# Designing a minibinder against a fungal D-lactate dehydratase

The binder covered a surface of fungal D-lactate dehydratase where a loop met neighbouring helices. Methionine, proline and leucine side chains formed a nonpolar patch there, bordered by polar and charged residues. All structures and binding changes described here were computed, not measured.

Target sequence: MNKKALILLADGAEEMEFTIAVDVLRRAQVEVLVAGVALKEPTVAHCSRGVKIVPDVEFAHQNMSWNPSDFDAVIIPGGIAGATTLKDNKDVQKLVSLFYEQRKVVGFICAGTLVAKSSGIPKGHKVTSYPAVKDQLTDTYEYSEDRVVVDQNVITSRAPGTAFLFALTLVEELVGKDVADKLKGDMMTASAL

Starting binder, 63 residues: SKGRTGEEDARIIREIKRNLTMIRYLSMILEDEDDPNVTEESRRSIIRQIRENAAEIAALLAQ

A model of the two together, with the target as the first chain:
Amino acid sequence: MNKKALILLADGAEEMEFTIAVDVLRRAQVEVLVAGVALKEPTVAHCSRGVKIVPDVEFAHQNMSWNPSDFDAVIIPGGIAGATTLKDNKDVQKLVSLFYEQRKVVGFICAGTLVAKSSGIPKGHKVTSYPAVKDQLTDTYEYSEDRVVVDQNVITSRAPGTAFLFALTLVEELVGKDVADKLKGDMMTASAL
Amino acid sequence: SKGRTGEEDARIIREIKRNLTMIRYLSMILEDEDDPNVTEESRRSIIRQIRENAAEIAALLAQ
């Protein structure tokens, strides 16, 4: 059975972080479901730089066409507005908390790390984020400026420029280092990520 | 086993886990009195879905 990841997409998401995560995971044969969250236009996410993305499903407990048990990971992209929408959504908070407790991969990039805090991921974890939101995290977490931080099942990263390393780290955690290394070659990534 | 294969047993266990996970998630939502995504209508729907998940588990256990 292929691994499966859920990625949450709100208006104002950082489209590079979102798209790179989806693309790289799919190259690794990870099934990826894109769930739109609280979209103003119901079937289209309007990302932070104007890219429009059509999600696969709507994230709503009233019309759940998906089951949390089907996934090995939940991935939260950045973008201040998008991450704020996800951070403040109580159903997202509970989903992320459930995935963490079940020892599934929980991935956050850029401002998306604020969702780890709002979801109640326990204090003391080592994390990184976009620098502008650091002060909202240091009262709870051990902050690192590494481009990607892996602490147990919590994987965090910083910005669009770290998105490839973030996504390849997710691949390594979900399907293995050999697959991640092959993808680095296939995608011609820089030798220093 | 009652004529079931190991693959059939694994399938049944997976389906039980699916229903248990849904019950757990929905009950976390139901417990939160301040969740603005929960209306009176959706609260009743959540309770119904939890019952359906529990009934499915009972059916799977009877196989």

The binder's first helix lay across target Met64, Pro68, Leu95 and Leu98. The loop after it ran past target Asn89, Lys90, Asp91 and Lys94, and the second helix reached target His61 and Gln62. In each round, a script edited the best design so far, called the parent, and the variant was compared with that parent.

## The first helix and the adjoining loop

Round 1 combined R24V and M28H in the first helix with Q49S in the second, and the variant ranked lower. Binder Arg24 had rested against target Leu98 and formed a salt bridge with Glu101, while binder Met28 touched target Lys94 and binder Gln49 had no consistent partner. The variant could not be placed reliably on the target. Valine lacks arginine's reach and charge, making the salt bridge a plausible loss, but any of the edits could have contributed.

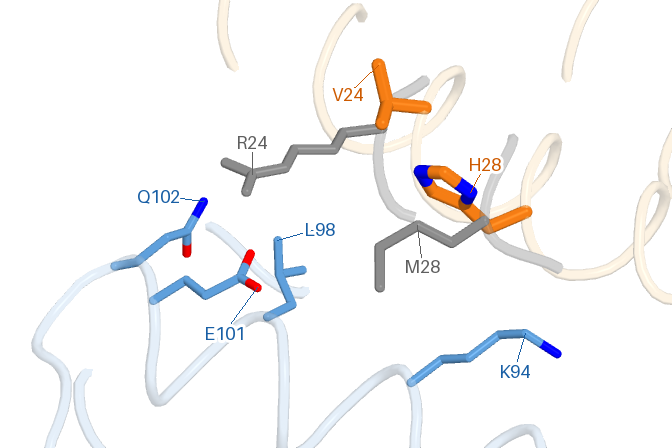
R24V and M28H near target Lys94, Leu98 and Glu101, with old side chains in gray, new ones in orange and target residues in blue. Dashes in these pictures mark polar contacts in a single prediction; some don't hold up in repeat predictions, and the text doesn't count them.

In round 2, M22T, M28Y and D32Q together were predicted to impair binding. On the first helix, Met22 had nestled against target Met64, Asn67 and Pro68. Binder Met28 and loop residue Asp32 had both met target Lys94, the aspartate through a salt bridge. No dependable pose emerged, so reduced packing by threonine and a missing charge on glutamine remained only possible causes.

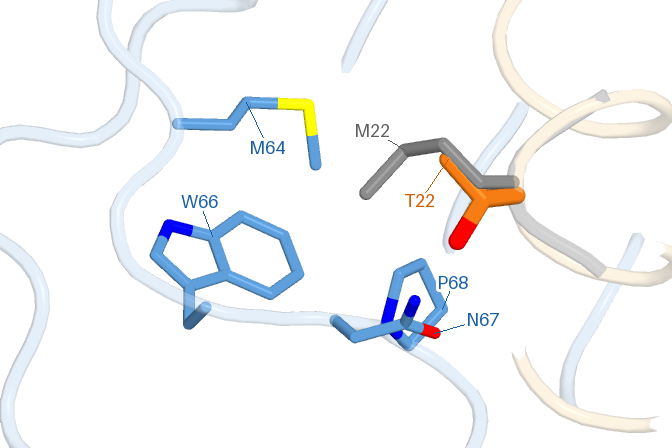
M22T, laid onto the parent's pose, beside target Met64, Asn67 and Pro68.

Round 3 made the loop edit N37E, and the modelled interaction got weaker. Binder Asn37 had formed a hydrogen bond with target Asn89 and a backbone hydrogen bond with target Gln62. The variant's placement was uncertain, but a longer, negative side chain may have been poorly suited to a site near target Asp91.

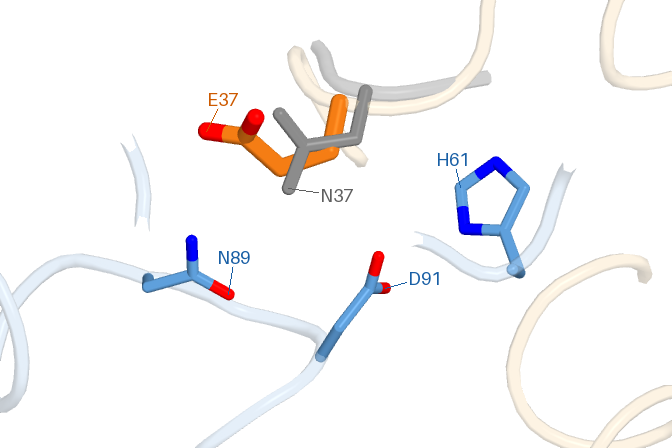
N37E with target His61, Asn89 and Asp91.

Y25S, in round 4, was expected to reduce affinity greatly. Tyr25 projected from the binder's first helix into the middle of the site, touching target Met64, Pro68, Lys94, Leu95 and Leu98 and hydrogen bonding to the backbone of Asp91. The serine variant had no well-defined pose. Serine kept a hydroxyl but was presumably far too short to fill the patch or reach that backbone.

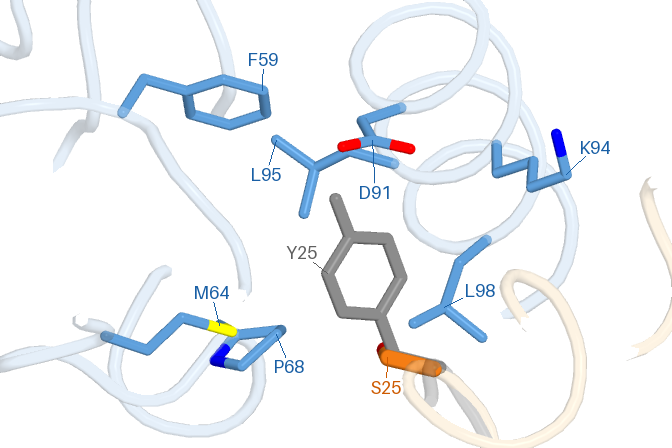
Y25S, superimposed on the parent's pose, among target Met64, Pro68, Asp91, Leu95 and Leu98.

Round 5 brought T21N, M28L and I29L into the first helix, and the design ranked far lower. In the parent, Thr21 lay against target Pro68 and Ser69, Met28 against target Lys94, and Ile29 against target His61, Asp91 and Lys94. Each edit preserved polar or nonpolar character, which suggested a problem of shape. Without a trustworthy pose, this round could not locate it.

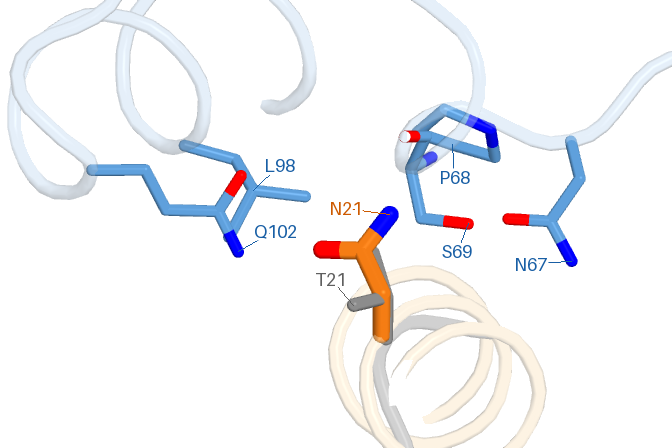
T21N, laid onto the parent's pose, near target Pro68, Ser69 and Gln102.

In round 6, Y25F was predicted to be deleterious. Phenylalanine retained the ring that had covered the nonpolar patch but lacked the hydroxyl for bonding to the backbone of target Asp91, and its contacts could not be established. The penalty was smaller than with serine, suggesting that ring and hydroxyl both contributed.

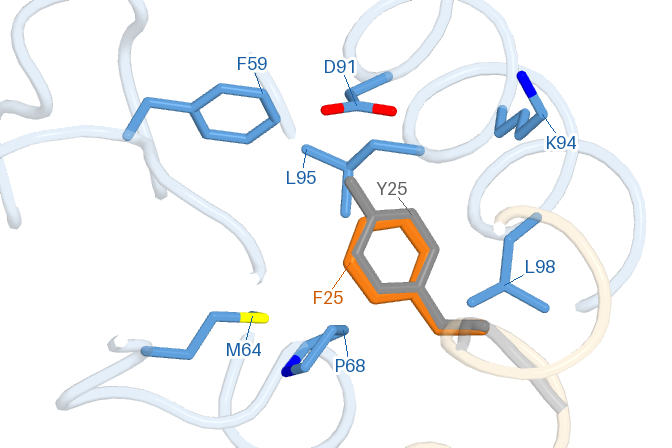
Y25F among target Met64, Pro68, Asp91, Lys94 and Leu95.

Round 7 introduced R18W in the first helix, and the modelled interaction became much weaker. Binder Arg18 had lain along target Asn67, with a backbone hydrogen bond to it, and had formed a salt bridge with target Asp70. No convincing complex was found for the variant. A bulky, rigid indole may have fitted badly on this polar rim.

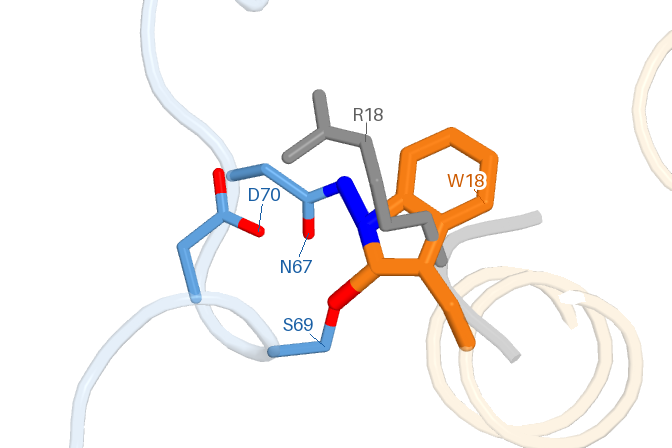
R18W beside target Asn67, Ser69 and Asp70.

I29L alone, in round 8, was predicted to impair binding severely. Binder Ile29 had sat near the end of the first helix against target His61, Asp91 and Lys94, whereas the leucine variant had no settled position. The two side chains are isomers, so the site appeared sensitive to where the chain branched. This edit could have sufficed for the drop in round 5, though that did not clear its companions.

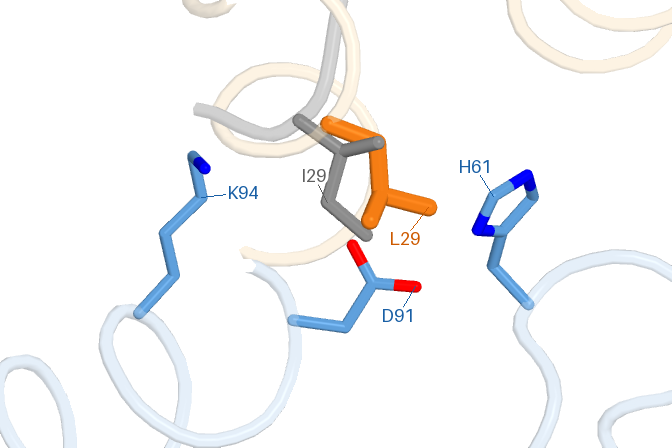
I29L, overlaid on the parent's pose, with target His61, Asp91 and Lys94.

Round 9 joined T21S, M22F and M28R, a set expected to reduce affinity sharply. The original first-helix residues had covered target Met64, Asn67, Pro68, Ser69 and Lys94, and the new arrangement was unresolved. Serine removed a methyl group, phenylalanine replaced a flexible chain with a ring, and arginine brought positive charge toward target Lys94. Any of these might have been costly.

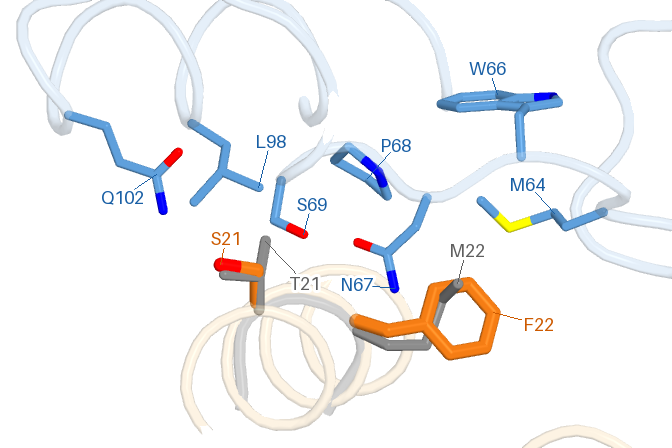
M22F and T21S, laid onto the parent's pose, near target Met64, Asn67, Pro68 and Ser69.

In round 10, R18N was predicted to be neutral, and it was not kept. Binder Asn18 gave up arginine's contacts with target Asn67 and Asp70, instead touching and hydrogen bonding to Ser69. The salt bridge therefore seemed replaceable, and tryptophan's penalty more likely reflected its bulk or nonpolar character than the lost charge.

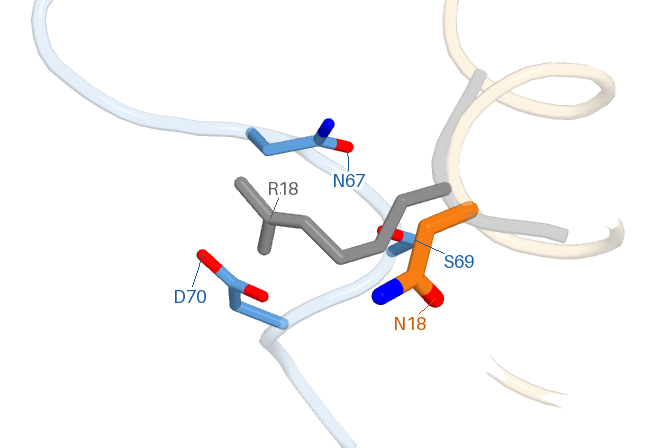
R18N beside target Asn67, Ser69 and Asp70.

With K17S, Y25R and N37K, the design of round 11 ranked far lower. Lys17, on the binder's first helix, had only grazed target Ser69, whereas binder Tyr25 had filled the nonpolar patch and binder Asn37 had bonded to target Gln62 and Asn89. The variant gave no reliable pose. Replacing the central ring with a charged group was a likely cause, although the edits were not separated.

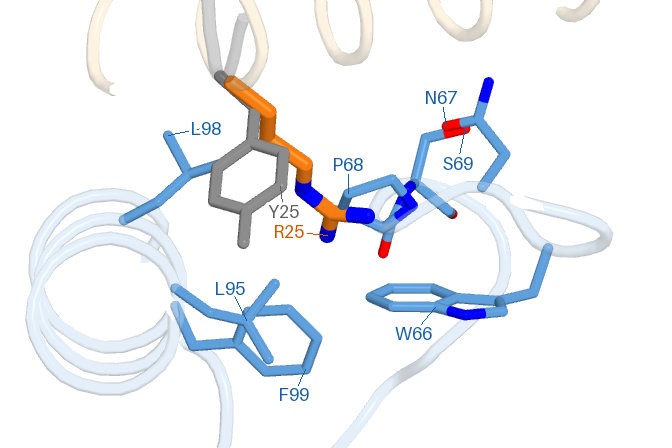
Y25R, superimposed on the parent's pose, near target Trp66, Pro68, Leu95 and Leu98.

## Around target Asp91 and Ser69

Round 12 combined D9E in the first helix, D35N in the loop and S45D in the second helix, and the modelled interaction got stronger. Binder Asp35 had formed a salt bridge with target Lys94 but also sat close to the negative target Asp91. Asn35 lost that bridge, stayed against target Lys90 and hydrogen bonded to Asp91. Turning repulsion into a hydrogen bond was a reasonable explanation, since binder positions 9 and 45 showed no persistent contacts in this comparison. D35N was never tested alone, however, and all three edits passed into the new parent.

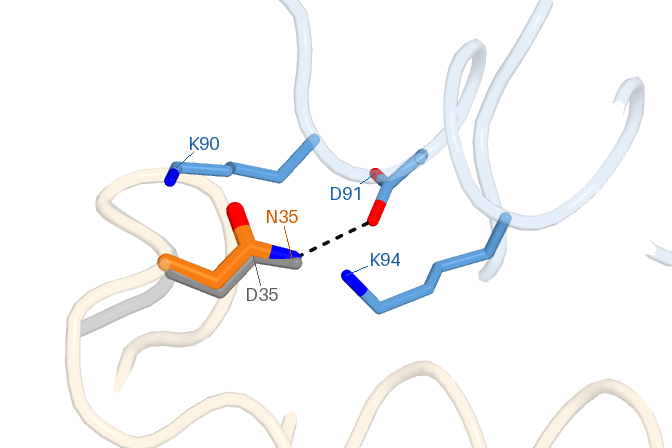
D35N with target Lys90, Asp91 and Lys94.

T21D, in round 13, was expected to enhance affinity and was carried forward. On the first helix, Thr21 had touched target Pro68 and Ser69, while Asp21 touched only Ser69. Binder Tyr25 also lost its contact with target Lys94. These changes did not explain the gain.

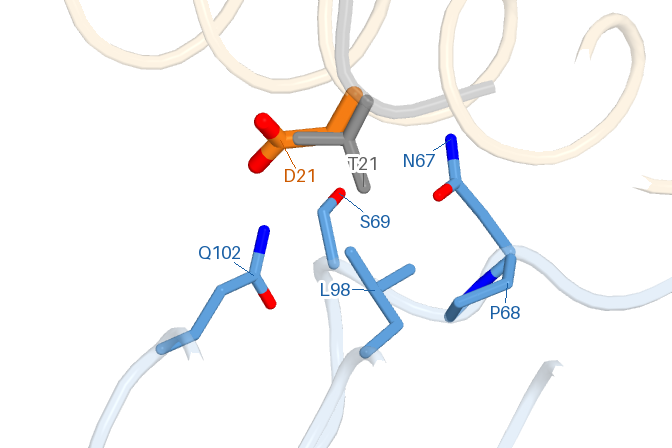
T21D near target Pro68, Ser69 and Gln102.

Round 14 applied Y25F to this parent, and the variant ranked lower. Here binder Tyr25 had hydrogen bonded to target His61 and lain against His61, Trp66, Pro68, Leu95 and Leu98. Phe25 contacted target Met64, Pro68, Lys94 and Leu95 with no hydrogen bond. Elsewhere, binder Ser42 gained a hydrogen bond to target His61, but binder Asn37 lost one to target Asp91, and binder Asp45 lost contacts it had by then made with target Gln62 and Asn63. As in round 6, the hydroxyl appeared to matter, even though its modelled partner differed.

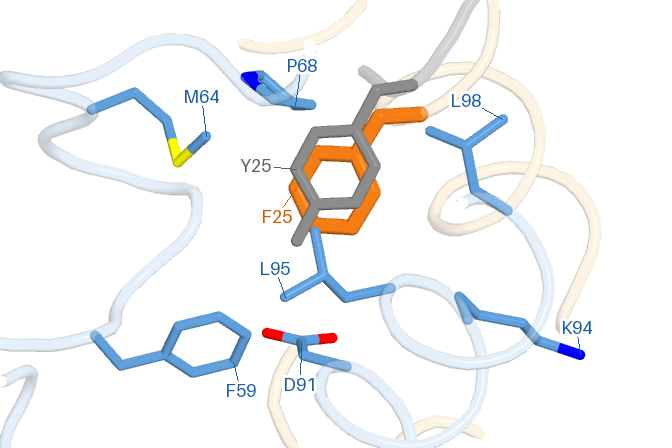
Y25F among target Met64, Pro68, Lys94, Leu95 and Leu98.

## Along both binder helices

In round 15, the second-helix edit E41A was predicted to improve binding, and it joined the parent. Binder Glu41 had hydrogen bonded to target Gln62, which Ala41 only brushed. Meanwhile binder Ser42 gained a hydrogen bond to target His61, and binder Tyr25 left His61 to regain target Lys94 and the backbone of Asp91. Binder Asn37 lost its hydrogen bond to that aspartate. Removing the long, charged side chain may have let the neighbouring contacts settle more favorably.

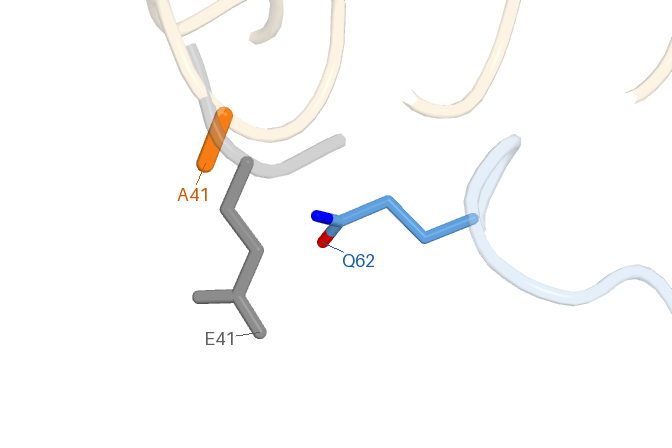
E41A beside target Gln62.

R11E, in round 16, left the modelled interaction essentially unchanged and was not retained. Neither side chain at this early first-helix position made lasting contact with the target, which probably explained why even a charge reversal was tolerated.

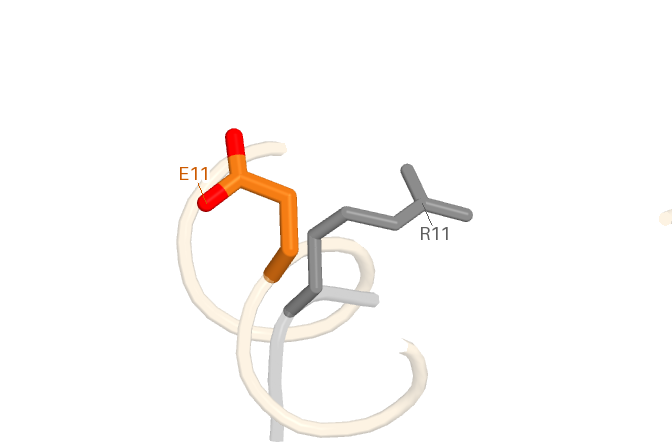
R11E, with no target residue close enough to be drawn.

Round 17 combined Y25I, A41H and S42E, which together were predicted to be strongly deleterious. Binder Tyr25 had occupied the nonpolar patch, Ala41 had skimmed target Gln62, and Ser42 had touched target His61 and Gln62 while hydrogen bonding to the histidine. The variant could not be positioned with confidence. Isoleucine offered neither ring nor hydroxyl, and the larger second-helix residues may have crowded the target loop, but their separate effects were unknown.

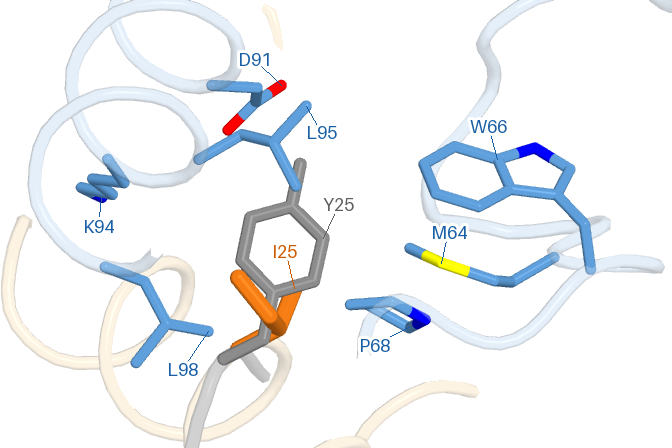
Y25I among target Met64, Pro68, Asp91, Leu95 and Leu98.

## The whole interface

The best design came from round 15 and carried D9E, T21D, D35N, E41A and S45D. It ranked far higher than the starting binder, and its interface was predicted with confidence.

Final sequence: SKGRTGEEEARIIREIKRNLDMIRYLSMILEDEDNPNVTEASRRDIIRQIRENAAEIAALLAQ

In this model, binder Asp21 hydrogen bonded to target Ser69 and Gln102, a possible benefit that had not been apparent in round 13. Along the second helix, Asp45 and Arg48 hydrogen bonded to target Asn63, the former through the target's backbone, and binder Gln49 reached the backbone of target His61.

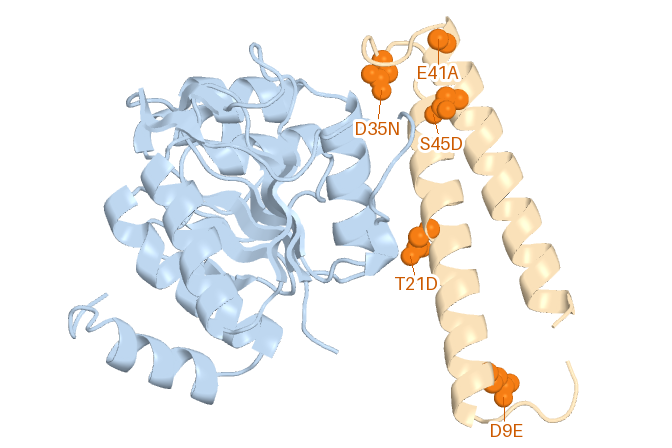
The final complex, with the target in pale blue, the binder in pale orange and side chains that differ from the start as orange spheres.

The predictions favored a binder built around Tyr25, with its ring on the target's nonpolar patch and its hydroxyl hydrogen bonded, together with a beta-branched Ile29 against target His61 and Asp91. Binder Met22 and Met28 supplied flexible packing, while Arg24 and Asp32 paired with target Glu101 and Lys94. Those four were changed only in combinations, so their individual importance remained uncertain.

Around this centre, the predictions favored compact side chains on the binder: aspartate at 21, alanine at 41, asparagine at 37 and, on less direct evidence, asparagine at 35 and serine at 42. Position 18 accepted either polar arginine or asparagine. The changes to avoid were removing the ring or hydroxyl at 25, shifting the branch at 29, placing tryptophan at 18 and, probably, bringing negative charge close to target Asp91.